# A minibinder for a four-helix bundle copper-binding protein

The binder covers a helical surface on its target, a four-helix bundle copper-binding protein from Planctomycetaceae. Small and nonpolar residues form the middle of this patch, and charged and polar side chains line its edges. All structures here are computed, and every effect on binding is a prediction rather than a measurement.

Target sequence: MKTLLAFCATLGLLMVTSTASAHTSPEDLAARCVGAVNGIVDRCQNAAADETQECLQKIRRLLAEGRERAARRVAADCIESATERTENCAKRINRICDECVDQLVSLGAPQLARRVNSACEDAISDLRSTLQRQKNAIRSAFGG

Starting binder sequence: MNRERLIRFLKFSLDIYRESKASSGSSGSESEFERFLEALLEIARKDFGFSSSSDYELFMKVVS

A model of the two together, with the target as the first chain:
């Protein structure tokens, strides 16, 4: 009876002590930052793909009805919307990257901060390539 | 799930881990490396849509 009570009290102290000593390394922070950026890119690219397909379906329906002027207005609206979405995604990424770089520099890891910034630049480049492919797909609906 | 993006992320993360341990003069422990891999799994689940056993097989292939 007394031995079980002492054992339980000791385990409780060890658990509290263990949780009090946890902290995040610069490597963990850098990986979490780049992971979050890649998650945003993926969600933005999926949204871009869905929006483009909806746009193309509308354009193709209007062209089949002989309504080319209306189809071209839809295409222009779609390209404007895709451009705005891409800019908003890039702004989210830049905000995260600036915070991550500042935190890594504060932790004394400026070389890791440069590695994260490079990964962020690559992510924004991926978003811009996706936008160009969207524009090309929408423009190709008119046969060039 | 974008498998190529996950592979690039895992390779980036392993490169920065190994660089950091070499620079600090720390040999790093196997348990420290295992904790870092557990963090990468958490990130993969949260940010890459990592969910299936084939995703786990890909993860283990890249990190081994």
């Amino acid at each position: 009876m007394k031995t079980l009570l002492a054992f339980c009290a000791t385990l409780g102290l060890l658990m509290v002590t263990s949780t009090a000593s946890a902290h995040t390394s610069p490597e963990d922070l850098a990986a979490r930052c780049v992971g979050a950026v890649n998650g945003i890119v993926d969600r933005c690219q999926n949204a871009a793909a869905d929006e483009t397909q909806e746009c193309l379906q509308k354009i193709r329906r209007l062209l089949a009805e002989g309504r080319e002027r209306a189809a071209r207005r839809v295409a222009a609206d779609c390209i404007e919307s895709a451009t705005e979405r891409t800019e908003n995604c890039a702004k989210r990424i830049n905000r995260i990257c600036d915070e991550c770089v500042d935190q890594l520099v504060s932790l004394g890891a400026p070389q890791l901060a440069r590695r994260v910034n490079s990964a962020c630049e690559d992510a924004i480049s991926d978003l811009r390539s996706t936008l160009q492919r969207q524009k090309n797909a929408i423009r190709s609906a008119f046969g060039g | 799930m974008n498998r190529e993006r996950l592979i690039r992320f895992l390779k980036f993360s392993l490169d920065i881990y190994r660089e950091s341990k070499a620079s600090s003069g720390s040999s790093g422990s196997e348990s420290e490396f295992e904790r870092f891999l557990e963090a990468l799994l958490e990130i993969a689940r949260k940010d890459f849509g990592f969910s299936s056993s084939s995703d786990y097989e890909l993860f283990m292939k890249v990190v081994s």

Target Ala31, Val34 and Gly35 lie at the center. Target Glu27, Asp28, Leu112 and Arg115 lie toward one end, and Asn38, Gln45 and Asp126 toward the other. The 64-residue binder meets them with helices 1 and 2 and the following loop. Each variant is compared with the working design, initially the starting sequence.

## 1. p.Phe12Tyr/p.Ile43Val

Binder Phe12 in helix 1 rests against target Val34 and Arg115, and binder Ile43 in helix 2 against target Ala31 and Arg32. Predicted affinity is far lower with these edits. The variant cannot be placed reliably, so its contacts are unknown. Burying a hydroxyl or shortening a central side chain could each be costly.

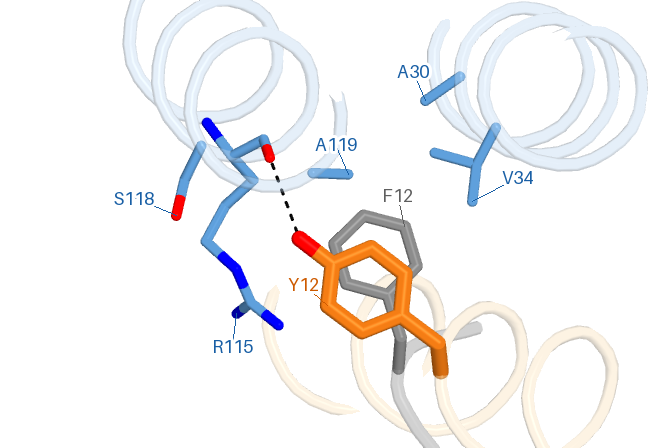
Binder p.Phe12Tyr is shown with the old side chain gray, the new one orange, and target residues including Val34 and Arg115 blue. Each close-up shows one of several predicted models, with close polar atoms joined by dashes; the text follows the consensus of the predictions, so the two can differ.

## 2. p.Arg8Asp/p.Phe48Gln

Binder Arg8 in helix 1 forms a salt bridge with target Asp126, while binder loop residue Phe48 covers target Gly35 and Asn38. The variant is expected to be a much weaker binder, and no dependable binding mode emerges. Aspartate may repel the former salt-bridge partner, and glutamine lacks the ring's broad nonpolar face.

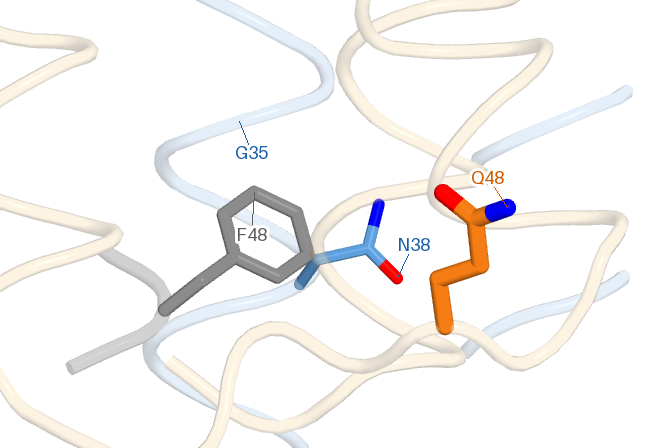
Binder p.Phe48Gln is overlaid on the earlier pose beside target Gly35 and Asn38.

## 3. p.Asp15Asn/p.Phe36Leu

Binder Asp15 in helix 1 grazes target Arg115, and binder Phe36 in helix 2 lies against target Glu27 and Asp28. The pair of edits is predicted to destabilize the complex greatly, leaving its geometry uncertain. Possible causes are lost attraction to the arginine and reduced packing from the smaller leucine.

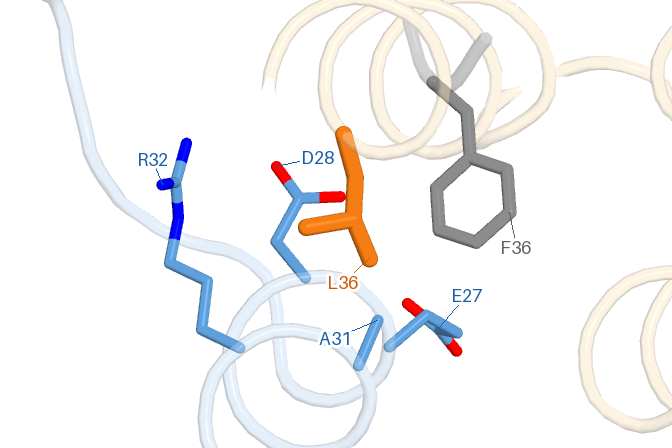
Binder p.Phe36Leu is overlaid on the earlier pose with target Glu27, Asp28, Ala31 and Arg32.

## 4. p.Phe9Leu/p.Ile16Met

Both edits fall in helix 1, where binder Phe9 covers target Ala31, Val34 and Gly35, and binder Ile16 meets target Leu112. The result is a far poorer predicted binder with no trustworthy placement. Both replacements remain hydrophobic, so shape probably matters: a flat ring may suit the space above alanine and glycine, and methionine is more flexible than isoleucine.

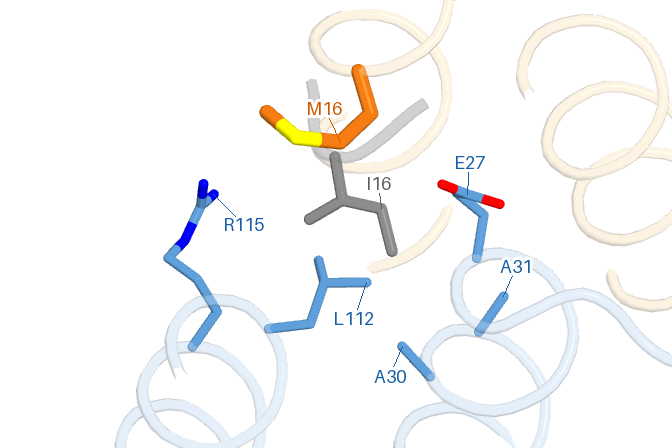
Binder p.Ile16Met is superimposed on the earlier pose near target Glu27, Ala30 and Leu112.

## 5. p.Phe12Leu/p.Tyr17Phe

In helix 1, binder Phe12 contacts target Val34 and Arg115, while binder Tyr17 just reaches target Glu27. Predicted affinity is higher, and this variant becomes the working design.

Binder Leu12 retains the contact with target Val34 but not Arg115, and binder Phe17 remains marginal. Elsewhere, binder Lys21 gains a salt bridge to target Glu27, while binder Phe48 loses contact with target Gly35. The smaller leucine may let helix 1 settle differently, although neither edit can be credited alone.

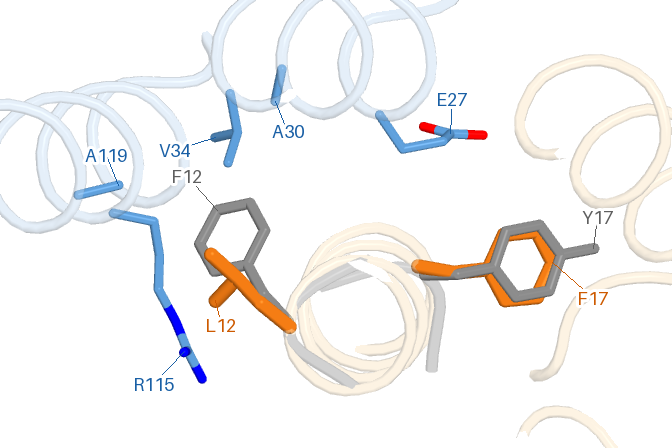
Binder p.Phe12Leu/p.Tyr17Phe is shown with target Glu27, Val34 and Arg115.

## 6. p.Asn2Leu/p.Arg5Gly

Binder Asn2, in the opening loop, brushes target Asp42. Binder Arg5 in helix 1 lies along target Asn38 and Val41 and hydrogen-bonds to target Gln45. A much weaker binder is expected.

Binder Leu2 only skims target Asp42 and Asn46, as binder Gly5 does target Asn38 and Asp42. Hydrogen bonds appear from binder Arg8 to target Asn38 and, through backbone, between binder Asp47 and target Arg43. Binder Phe48 regains target Gly35, but binder Lys21 loses its salt bridge. The gains apparently cannot offset the lost contacts, and glycine may also fray the helix.

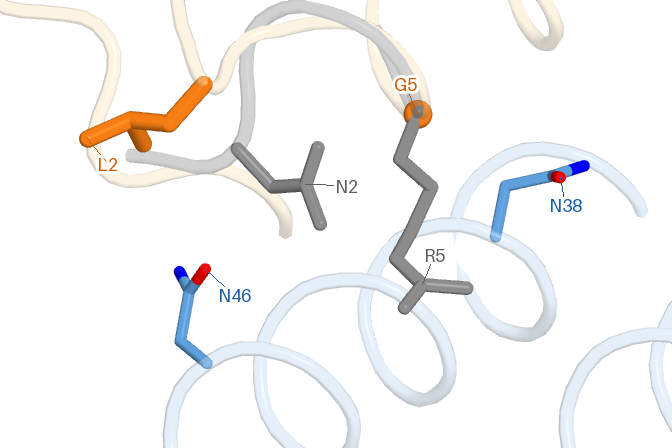
Binder p.Asn2Leu/p.Arg5Gly is shown near target Asn38 and Asn46, with the old binder overlaid on the new pose.

## 7. p.Asp15Tyr/p.Phe17His

Binder Asp15 and Phe17, both in helix 1, make glancing contact with target Arg115 and Glu27, respectively. Predicted affinity is much lower, and the binder's position is unresolved. Such light contacts explain little, though losing a charge near the arginine may contribute.

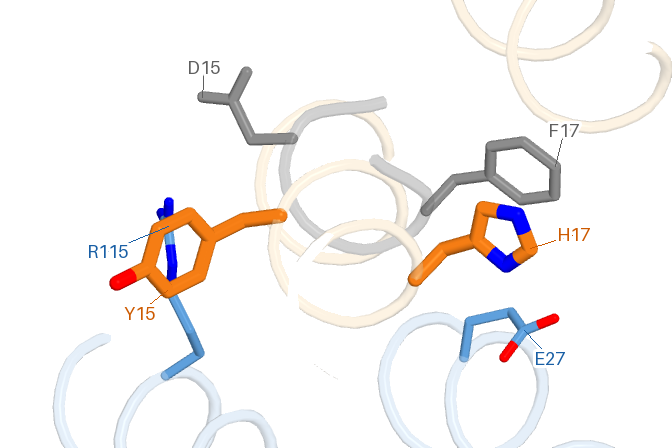
Binder p.Asp15Tyr/p.Phe17His is overlaid on the earlier pose with target Glu27 and Arg115.

## 8. p.Asp15Ser/p.Met60Asp

Binder Asp15 sits at the fringe of target Arg115, whereas binder Met60 in helix 3 has no consistent target contact. This variant is a much poorer predicted binder, without a credible docked arrangement. Serine removes a charge and favors helices only weakly, while a charge at position 60 might disturb the binder's own fold.

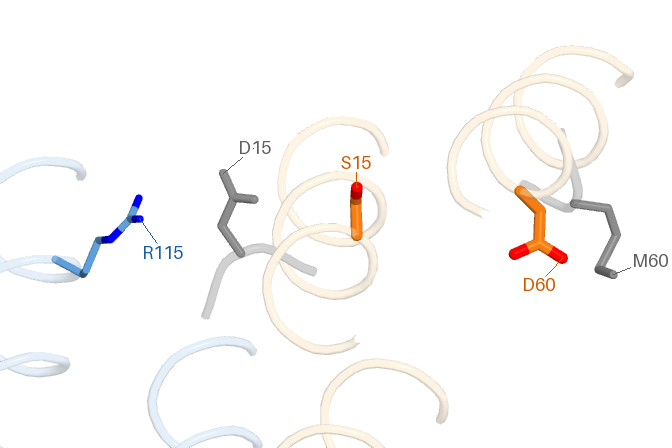
Binder p.Asp15Ser/p.Met60Asp is superimposed on the earlier pose with target Arg115.

## 9. p.Glu19Asn/p.Asp47Gln

Binder Glu19 in helix 1 forms a salt bridge with target Arg115, and binder Asp47 in helix 2 sits against target Gly35. These edits are predicted to destabilize the complex severely, and new contacts cannot be assigned. Asparagine is neutral and cannot preserve the salt bridge, which plausibly accounts for part of the loss.

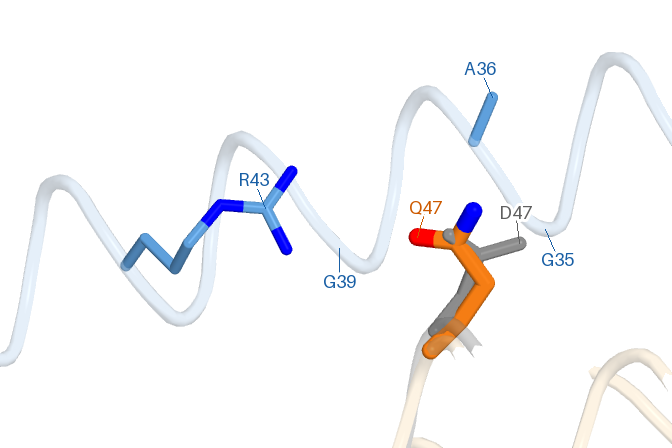
Binder p.Asp47Gln is overlaid on the earlier pose beside target Gly35, Ala36, Gly39 and Arg43.

## 10. p.Leu12Phe/p.Asp47Asn

Binder Leu12, which touches target Val34, reverts to phenylalanine, while binder Asp47, against target Gly35, becomes its neutral amide. Predicted affinity is far lower, with no well-defined complex. The reversion may undo part of the earlier gain. However, the starting design docks with phenylalanine here, so the lost charge is also suspect.

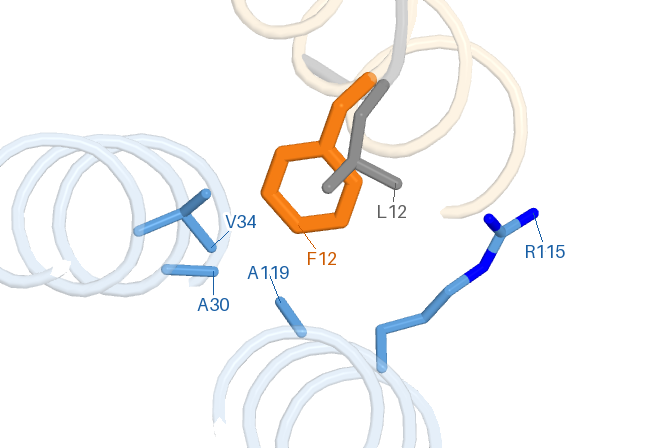
Binder p.Leu12Phe is overlaid on the earlier pose with target Ala30, Val34, Arg115 and Ala119.

## 11. p.Phe36Ala/p.Asp47Asn

In helix 2, binder Phe36 spans target Glu27, Asp28 and Ala31, and binder Asp47 meets target Gly35. The variant is expected to be a far weaker binder, and its orientation is uncertain. Alanine probably leaves a gap where the ring lay, although that effect cannot be separated from neutralizing the aspartate.

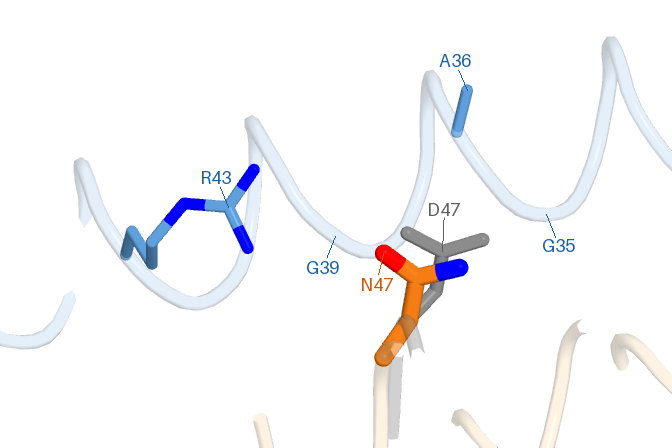
Binder p.Asp47Asn is superimposed on the earlier pose near target Gly35, Ala36, Gly39 and Arg43.

## 12. p.Asn2Trp/p.Ile43Phe

Binder Asn2 lightly contacts target Asp42, and binder Ile43 nestles against target Ala31 and Arg32. Introducing both aromatics gives a much poorer predicted binder that cannot be positioned with confidence. Phenylalanine may be too bulky at this central site, while tryptophan brings a large ring to a polar edge.

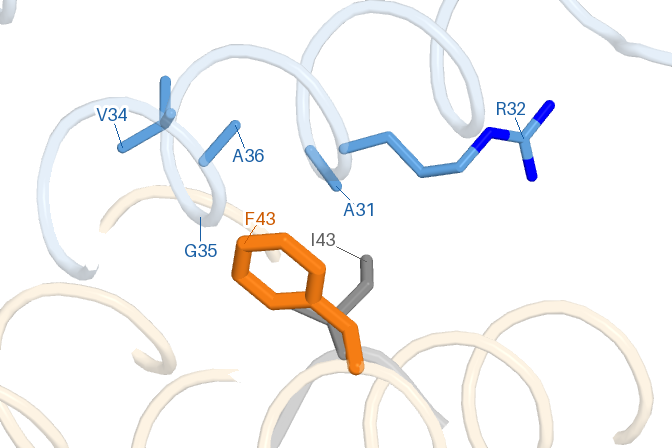
Binder p.Ile43Phe is overlaid on the earlier pose near target Ala31, Arg32 and Gly35.

## 13. p.Ser24Gln/p.Glu38Leu

Neither binder Ser24 in helix 1 nor binder Glu38 in helix 2 maintains contact with the target. The variant is expected to be a stronger binder and becomes the working design.

The new side chains also lack persistent target contacts, so the interface does not explain the gain. Glutamine and leucine both suit helices and might steady the binder's fold.

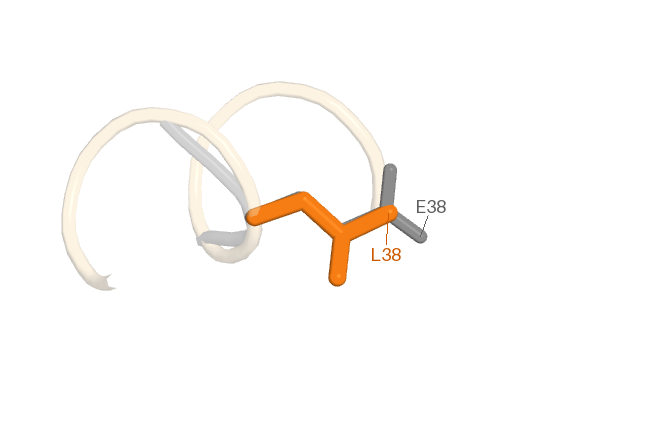
Binder p.Glu38Leu is shown with no target residue close enough to draw.

## 14. p.Phe17Ile/p.Asp47Leu

Binder Phe17 grazes target Glu27, and binder Asp47 rests on target Gly35. With both made aliphatic, predicted affinity is much lower and no reliable interface forms in the model. Leucine may suit the polar margin poorly, or the branched isoleucine may alter packing within the binder.

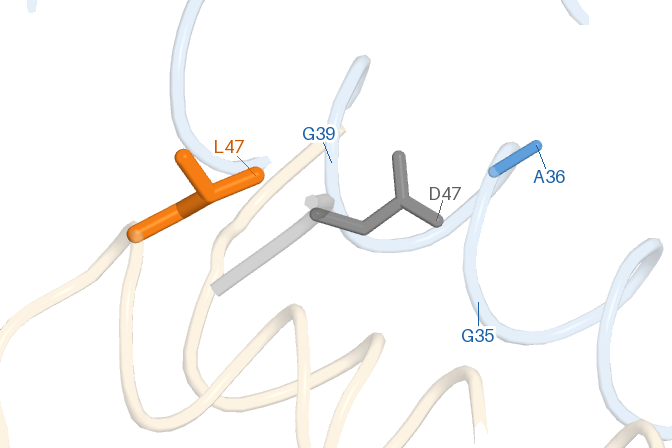
Binder p.Asp47Leu is overlaid on the earlier pose with target Gly35, Ala36 and Gly39.

## 15. p.Ser13Met/p.Asp47Gln

Binder Ser13 in helix 1 just reaches target Ala31, while binder Asp47 contacts target Gly35. Lengthening both is predicted to destabilize the complex greatly, and the binding mode is left undetermined. Methionine may crowd the center of the interface, adding to any cost of replacing the aspartate.

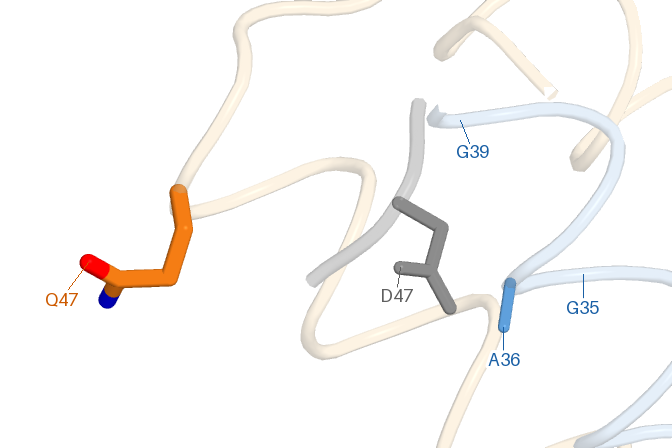
Binder p.Asp47Gln is superimposed on the earlier pose with target Gly35, Ala36 and Gly39.

## 16. p.Glu19Asp/p.Ile43Asn

Binder Glu19 lies along target Arg115 and pairs with its charge, and binder Ile43 covers target Ala31 and Arg32. The variant is a far poorer predicted binder whose contacts cannot be established. Aspartate may be too short for the same salt bridge, and asparagine puts a polar amide into a nonpolar contact.

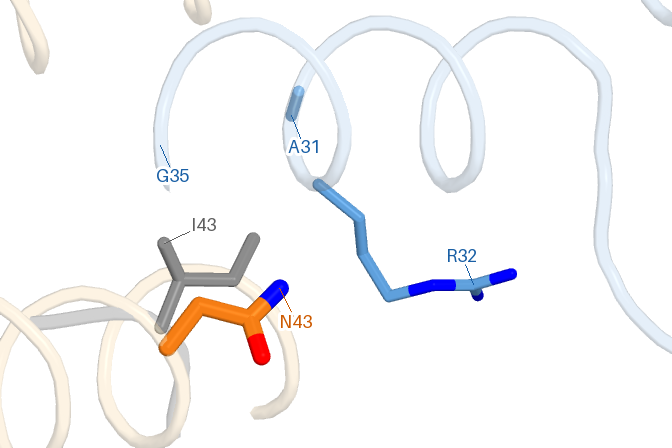
Binder p.Ile43Asn is overlaid on the earlier pose beside target Ala31, Arg32 and Gly35.

## 17. p.Asp47Gln/p.Met60Asn

Binder Asp47 touches target Gly35, and binder Met60 in helix 3 has no lasting target contact. Predicted affinity is far lower.

Binder Gln47 contacts target Gly35 and Ala36, while binder Asn60 remains unengaged. Binder Arg5 gains a salt bridge to target Asp42, and binder Ile16 loses contact with target Glu27. These shifts do not explain so large a loss. The missing negative charge near target Arg43, or a less stable binder fold, could be responsible.

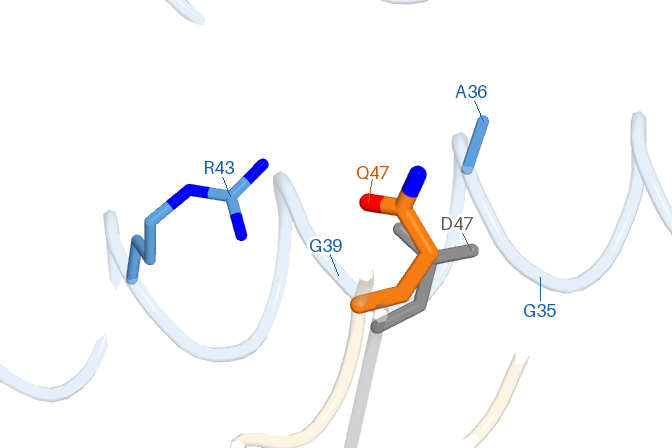
Binder p.Asp47Gln is shown with target Gly35, Ala36, Gly39 and Arg43.

## The final design and what the target favors

The best design is variant 13, which carries p.Phe12Leu/p.Tyr17Phe/p.Ser24Gln/p.Glu38Leu. Its predicted affinity is far higher than that of the starting design, and its interface is modeled with confidence.

Final binder sequence: MNRERLIRFLKLSLDIFRESKASQGSSGSESEFERFLLALLEIARKDFGFSSSSDYELFMKVVS

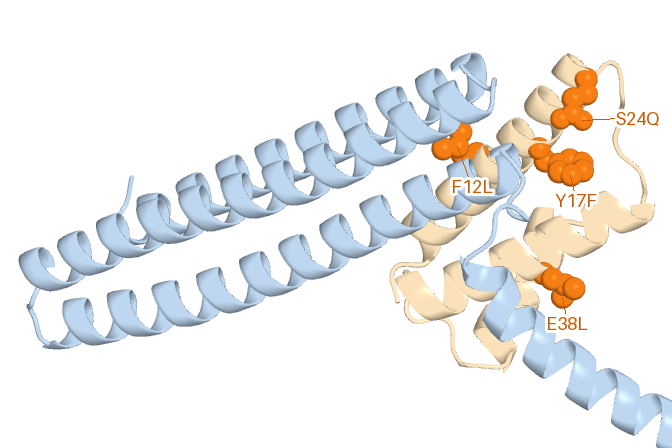
The final complex is shown with the target pale blue, the binder pale orange, and side chains that differ from the start as orange spheres.

Because every variant combines two edits, preferences at single positions are inferences. At the center, the predictions favor closely fitted nonpolar side chains: aromatic binder Phe9 and Phe36 around target Ala31, binder Leu12 on target Val34, binder Ile16 on target Ala30 and Leu112, and binder Ile43 on target Ala31 and Arg32. Binder Phe48 extends this cover to target Asn38.

At the edges, they favor complementary polar groups. Binder Arg5 hydrogen-bonds to target Gln45, binder Glu19 pairs with target Arg115, and binder Ser20 and Lys21 engage target Glu27. Aspartate appears preferable at binder positions 15 and 47, since every variant replacing either fares much worse. Away from the interface, helix-favoring residues may help.

The predictions disfavor variants that shrink the aromatics at binder positions 9 and 36, change the size or polarity of Ile43, remove these edge charges, or make Met60 polar.